User: What is the target?

Reply: It is a DUF4143 domain-containing protein from Lactobacillus, possibly just one domain of it.

User: Here is its sequence: MNGILESLLMYEAKPYDIHGREIVRSNSKYYVVDPGLRQLLLPDYQEDYGHIIENIVYLELKRRYLNVYVGQTSKLEVDFVALNNRNETRYFQVALTTLDENVLARELRPLKEIRDSYPKYLLTMDTFNKDANYDGIQKKNILDWLLEKD

And the starting binder, a 69-residue minibinder: MSLEELREQKRQLISLIIDLILDIPEVKRNHGDSERGKERIKQLIALIEVLVERLEEVEKEIKRAEREQ

Structure prediction before any mutation:
């Protein structure tokens, strides 16, 4: 399969320096256009369920926003930075579950490093504390978020 | 149940949960906003929530077992 066909089947999520507000030269992440095609594109795919959940969120963000990047602070990575057509920014961390307190802390830490007041979200599948707010970081259930009406 | 068996149950639950989440776009593509489509999505959501509740129980059991080591 040549590079033209691969570019039709994959999105590139470029790295974005949050503090400098610019695309940077580091490794991109790649997400499939249709997760149902993952077996065709990645026949030796190992079970990376964290990446699969990220892919689901990435596709929904691409539907809602003009640009979607992988964010960077000076020390940490933010799963997604989404910009609308007015360059208004939204930040997202994605986890399957945050029942483990250490996991919750690790997911929140990159968002806490962001100094601006744009909205910051923690998206999980948790059935508990579905509407929690952690010092301005709003938790949302992924299914509720995916099914939100405009 | 051993810690190793609990961790395997966790992996299996996660795999199943993800497969069901991926069914939602297929239902929307096949049925759109029809009543049948809405009913199928509600059924998927209910099943996913049951599985996530079980996953949360398994996580608690894993934490208990780790403390006992």
């Amino acid at each position: 399969m040549n590079g033209i066909l691969e570019s039709l089947l994959m999105y590139e999520a470029k790295p974005y320096d949050i503090h400098g507000r610019e695309i940077v030269r580091s490794n991109s992440k790649y997400y499939v256009v249709d997760p149902g095609l993952r077996q065709l594109l990645l026949p030796d795919y190992q079970e990376d369920y964290g990446h699969i959940i990220e892919n689901i969120v990435y596709l929904e963000l691409k539907r809602r926003y003009l640009n979607v990047y992988v964010g960077q602070t000076s020390k940490l990575e933010v799963d997604f930075v989404a910009l609308n057509n007015r360059n208004e920014t939204r930040y997202f961390q994605v986890a399957l579950t945050t029942l483990d307190e250490n996991v919750l802390a690790r997911e929140l830490r990159p968002l806490k490093e962001i100094r601006d007041s744009y909205p910051k979200y923690l998206l999980t599948m948790d059935t508990f504390n579905k509407d929690a707010n952690y010092d301005g970081i709003q938790k949302k259930n992924i299914l509720d978020w995916l099914l939100e009406k405009d | 149940m051993s810690l190793e068996e609990l961790r395997e149950q966790k992996r299996q639950l996660i795999s199943l949960i993800i497969d069901l989440i991926l069914d939602i776009p297929e239902v929307k593509r096949n049925h759109g906003d029809s009543e049948r489509g809405k009913e199928r999505i509600k059924q998927l959501i209910a099943l996913i929530e049951v599985l996530v509740e079980r996953l949360e129980e398994v996580e608690k059991e894993i934490k208990r077992a780790e403390r006992e080591q």

Where do they meet?

Reply: Two binder helices lie across target helices bearing Y49, I52, I53, I56, L143 and L147, and loops bearing L96, L99, D100 and M125 to F128. Every structure and binding outcome here is computed, not measured.

User: Take the binder mutations R29V+I45E+E53Q. R29 has no lasting contact, I45 rests on target L143 and L147, and E53 on T127. Would this design outcompete the start?

Reply: No, it is predicted to lose heavily, with no reliable pose. A carboxylate against two leucines is a plausible cause, though the three mutations aren't separated.

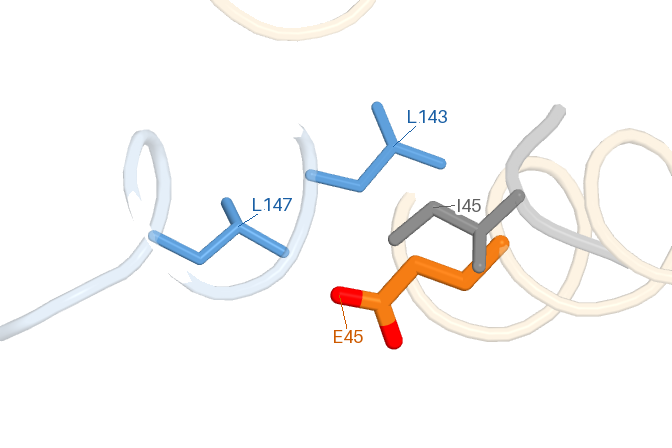
I45E beside target L143 and L147, with the old side chain gray, the new one orange and target residues blue. These views use one predicted model apiece and draw its polar contacts as dashes; the text follows the consensus of the predictions, so the two can differ.

User: In L22N+I24A+E56T, L22 contacts target P35 and I56, and I24 grazes L143. E56 sits near D126, hydrogen-bonds to T127's side chain and backbone, and leans on F128. Is complex formation favoured?

Reply: Strongly disfavoured in the prediction, which finds no dependable pose. Losing nonpolar surface and E56's reach could both contribute.

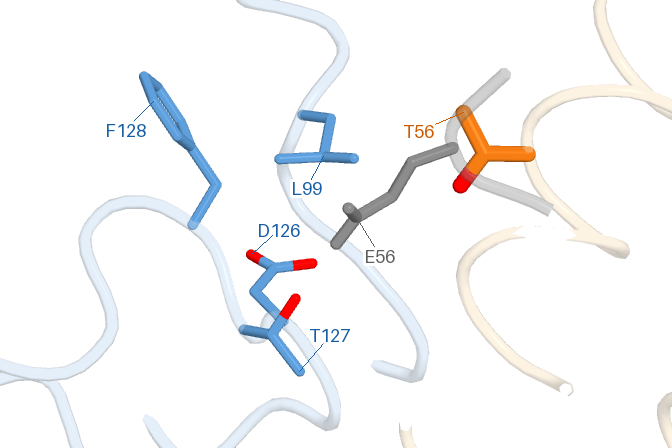
E56T with target L99, D126, T127 and F128.

User: E49S+E56I+E59H also replaces that hydrogen-bonding glutamate. E49 brushes target T127 and K130, and E59 brushes T97 and L99. Is it an upgrade?

Reply: No, it's a large predicted downgrade, with no settled pose. Isoleucine cannot make E56's hydrogen bonds, but the other mutations may share the blame.

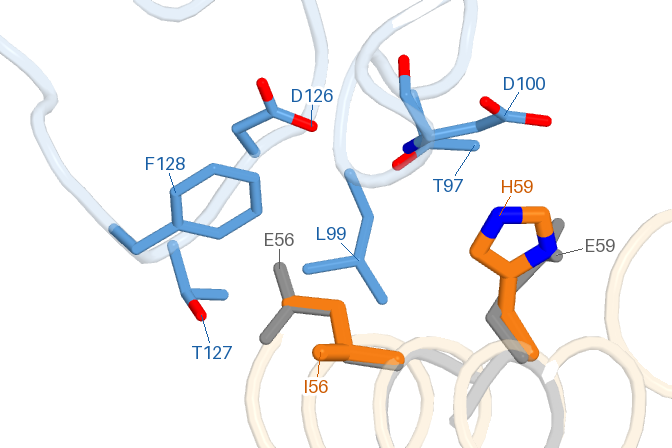
E56I and E59H, laid onto the earlier design's pose, with target T97, L99, D100 and D126 to F128.

User: Would E56R alone, changing the residue that bonds to target T127 near D126, outcompete the start?

Reply: No, it is expected to lose badly, and its placement is uncertain. Although arginine complements D126's charge, it is bulky and cannot accept hydrogen bonds, which probably matters more.

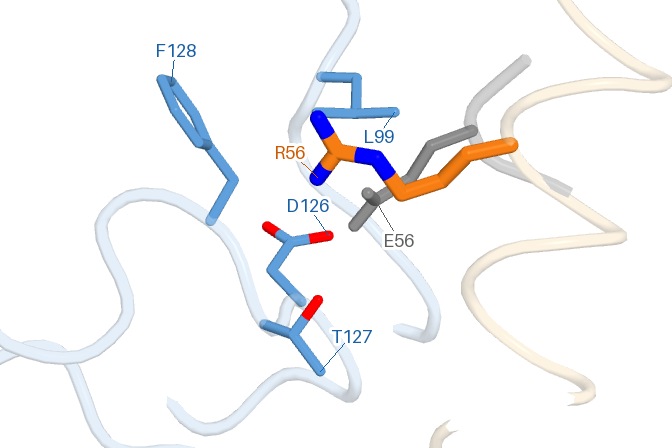
E56R with target L99, D126, T127 and F128.

User: K63 forms a salt bridge with target D100. Does K63M favour the complex?

Reply: Strongly, by prediction, making this the best design so far. M63 lies against target L99 and D100. Covering the leucine with a flexible nonpolar chain seems worth more than the salt bridge.

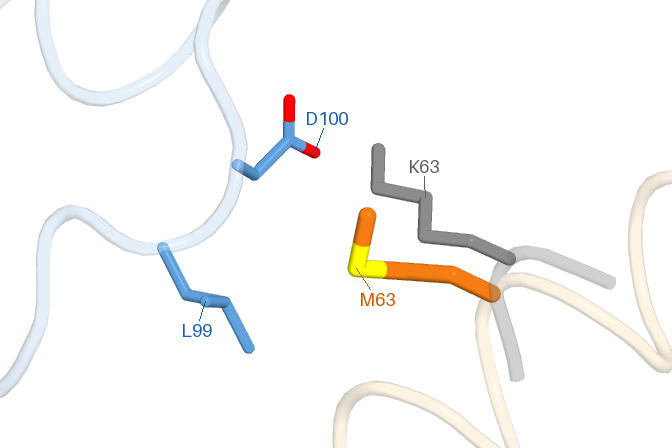
K63M with target L99 and D100.

User: K28 just reaches target L147. Is adding K28F an upgrade?

Reply: No, it's a predicted downgrade. F28 also only skims L147, so the ring gains no evident packing. The contacts don't otherwise explain the drop.

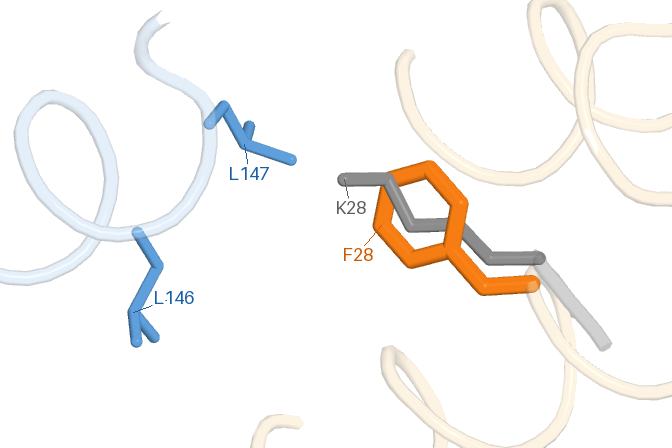
K28F with target L146 and L147.

User: P25, in the first helix, has no lasting target contact. Would P25R outcompete the best design so far?

Reply: Yes, it is predicted to, and it carries forward with K63M. R25 lightly touches target P35, I56 and L59. Binder K28 gains a hydrogen bond to L146's backbone, though it nears target R63's like charge. Binder E49 loses a salt bridge to K130, and E53 its packing against T127. Removing proline may let the helix settle better.

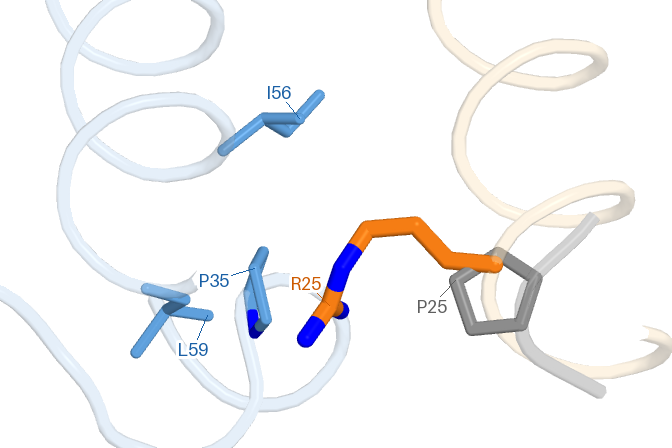
P25R with target P35, I56 and L59.

User: R11 grazes target E47 and Y49. Does R11M favour complex formation?

Reply: Predicted formation is essentially unaffected, so it isn't kept. M11 rests on Y49 and binder D19 pairs with target R38, but binder S15 loses its hydrogen bond to Y49 and M63 slips off L99. These may cancel.

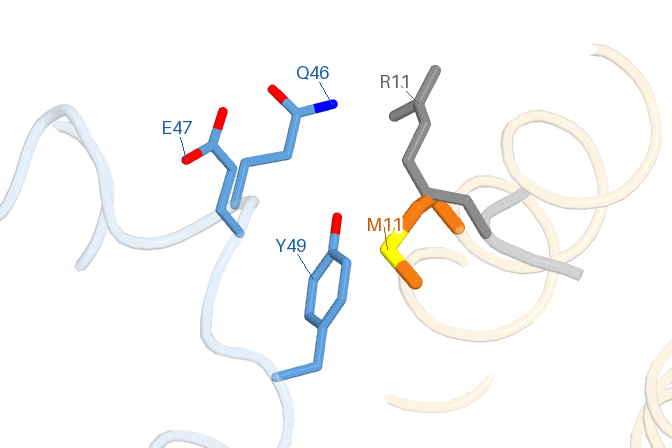
R11M with target Q46, E47 and Y49.

User: K28 now bonds to target L146's backbone, near R63. Is K28W an upgrade?

Reply: No, the model makes it a sideways move, and lysine stays. W28 keeps that bond and contacts target L147 and K149, while binder I45 loses L147. The large ring may merely trade one contact for another.

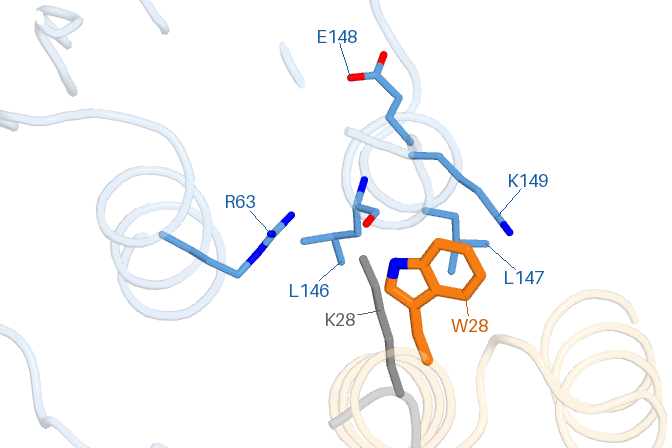
K28W with target R63 and L146 to K149.

User: E59 now lies against target L99. Would E59R outcompete the best design so far?

Reply: No, a heavy loss is predicted. R59 shifts to target T97, while binder V52 loses packing with M125 and E56 with T127. Arginine seems to unsettle the second helix along these loops.

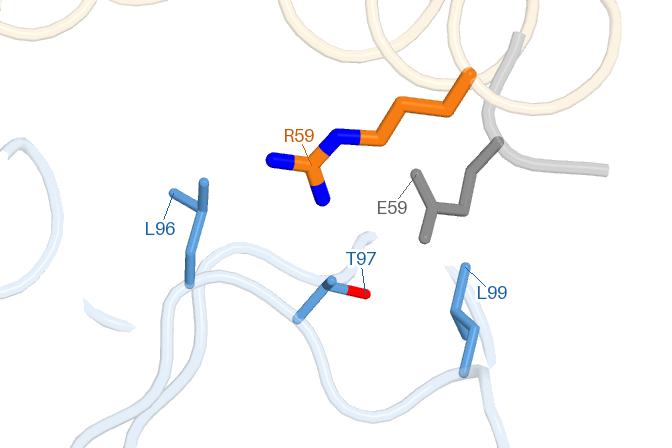
E59R with target L96, T97 and L99.

User: In I14A+I45R+E56S, I14 contacts target Y49 and L96, I45 contacts L147, and E56 bonds to T127. Is the complex favoured?

Reply: Neither favoured nor disfavoured in the prediction, and none is kept. A14 retains only Y49, and S56 just brushes L99. R45 lies along L143 and L147 and forms a salt bridge with target D144, perhaps offsetting those losses. So E56 is replaceable in some settings.

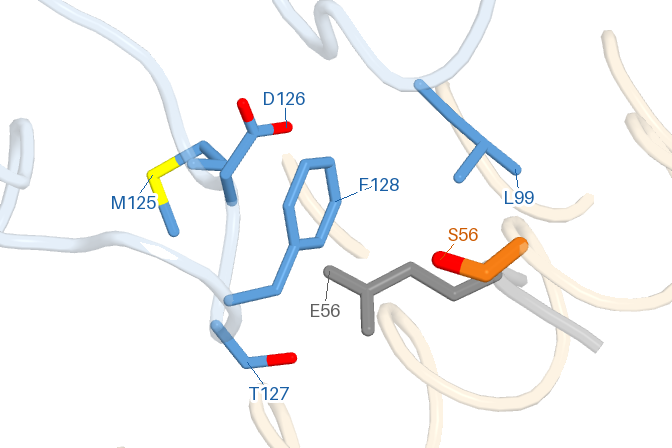
E56S with target L99 and M125 to F128.

User: What about I17L+I18F+E59R? I17 grazes target M125, I18 nestles among Y49, I52 and I53, and E59 meets L99. An upgrade?

Reply: No, a steep predicted downgrade, without a trustworthy pose. Phenylalanine may crowd its site, but E59R does poorly alone and could account for this.

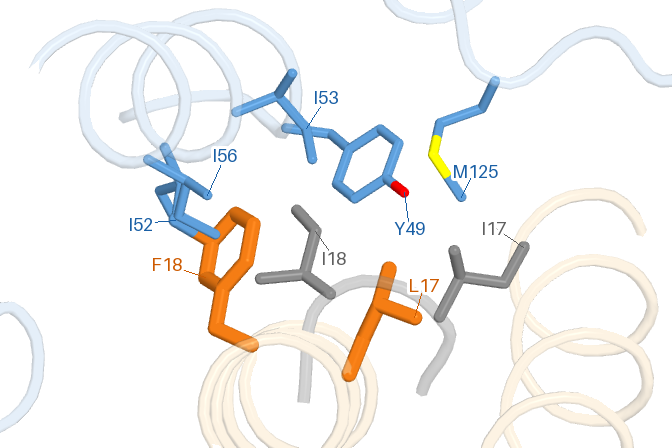
I18F and I17L with target Y49, I52, I53, I56 and M125.

User: K60 rests on target L99. Would K60M outcompete the best design so far?

Reply: Plausibly not; they look evenly matched in the model, so lysine stays. M60 keeps that contact, while binder E59 loses it. Lysine's carbon chain probably already supplies similar packing.

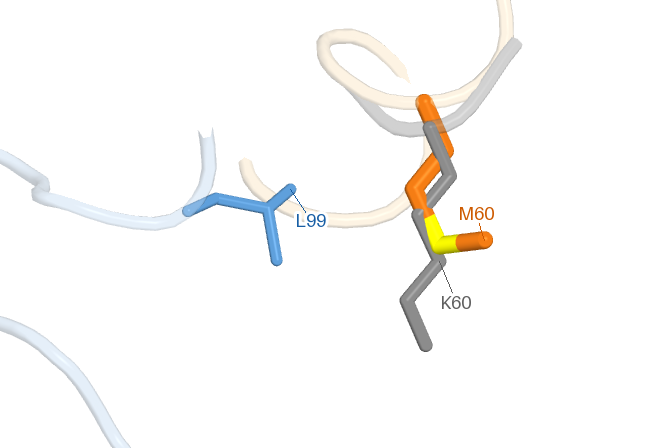
K60M with target L99.

User: I21 sits against target I56 and M125. Does I21E favour the complex?

Reply: It is strongly disfavoured computationally, and no convincing pose emerges. Burying a charge among these nonpolar side chains is the likely cost.

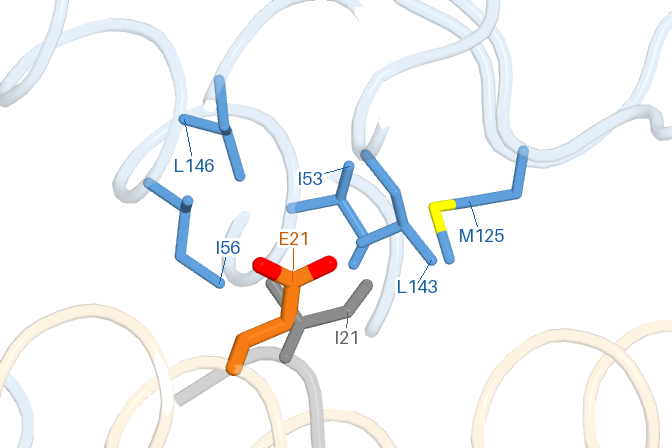
I21E with target I53, I56, M125, L143 and L146.

User: In I18T+E53S+E56G, I18 contacts target Y49, I52 and I53, E53 skims T127, and E56 bonds to it. Is that an upgrade?

Reply: No, it's a large predicted downgrade. T18 keeps I52 and I53 but loses Y49, and S53 and G56 make no lasting contact. Shrinking side chains on both helices probably removes too much, and glycine may weaken the helix.

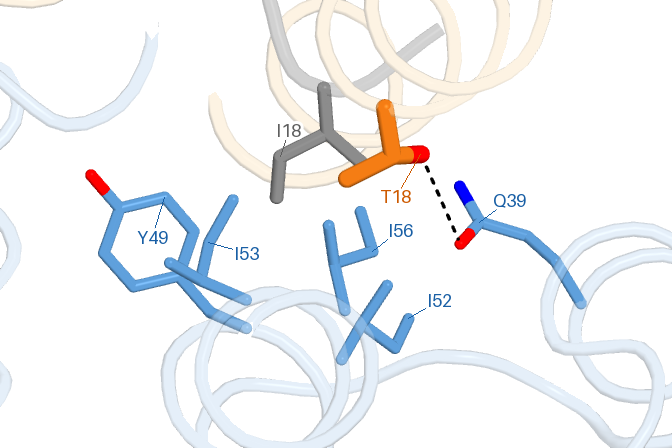
I18T with target Q39, Y49, I52, I53 and I56.

User: In R11K+I24V+K60R, R11 brushes target E47 and Y49, I24 brushes L143 and L147, and K60 rests on L99. Would it outcompete the best design so far?

Reply: Yes, it is predicted to, and all three carry forward. K11 loses contact, V24 settles against both leucines, and R60 keeps L99. Binder K28 gains packing with L147, and E53 with T127. Valine may allow a closer fit, but no mutation can be credited alone.

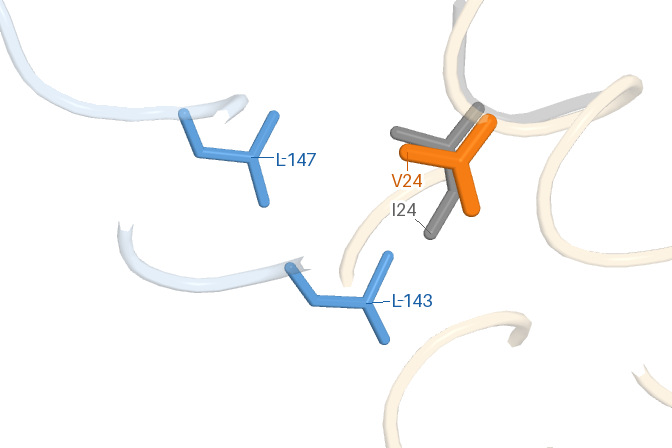
I24V with target L143 and L147.

User: In I21T+L22I+I45V, I21 contacts target I56, M125 and L143, L22 contacts P35 and I56, and I45 contacts L147. Is complex formation favoured?

Reply: It is predicted to be about unchanged, so these aren't kept. T21 retains only I56, I22 adds target R38, and V45 just skims L143 and L147. Modest uncharged replacements seem tolerable here.

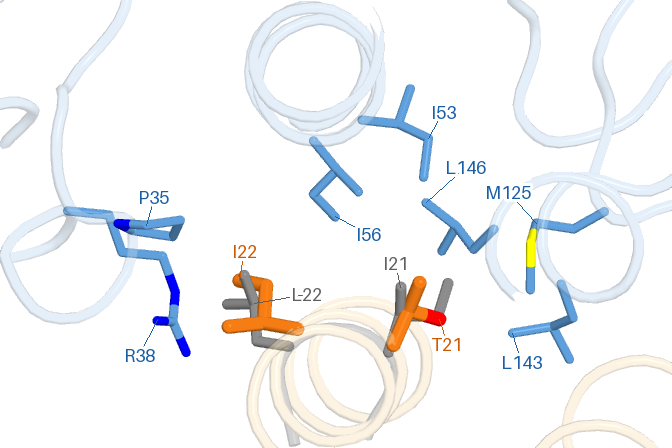
I21T and L22I with target P35, R38, I53, I56, M125, L143 and L146.

User: Which design is best overall?

Reply: R11K+I24V+P25R+K60R+K63M, with a confidently modelled interface and far better predicted binding than the start: MSLEELREQKKQLISLIIDLILDVREVKRNHGDSERGKERIKQLIALIEVLVERLEEVEREIMRAEREQ

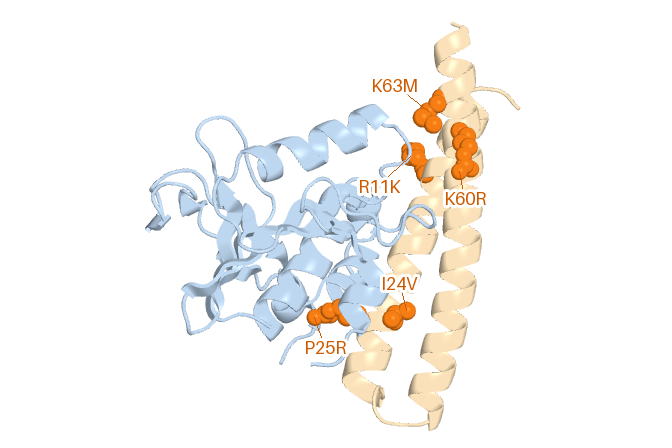
The final complex, with the target pale blue, the binder pale orange and changed side chains as orange spheres.

User: What does this target want from a binder?

Reply: The predictions favor a nonpolar core: binder I14 and I18 around target Y49, I21 and L22 against target I56, V24, I41, I45 and I48 over L143 and L147, and V52 on M125 and T127. Along the loops, they favor binder E56 bonding to T127, E59 kept, a long side chain at 60 and, most clearly, methionine at 63 covering L99. Binder position 25 does better with arginine than proline.

They argue against glutamate at binder position 21, arginine at 56 or 59, and phenylalanine at 28. Glutamate at 45, and shrinking 18, 53 and 56 together, also look risky, though that evidence comes only from combined mutations.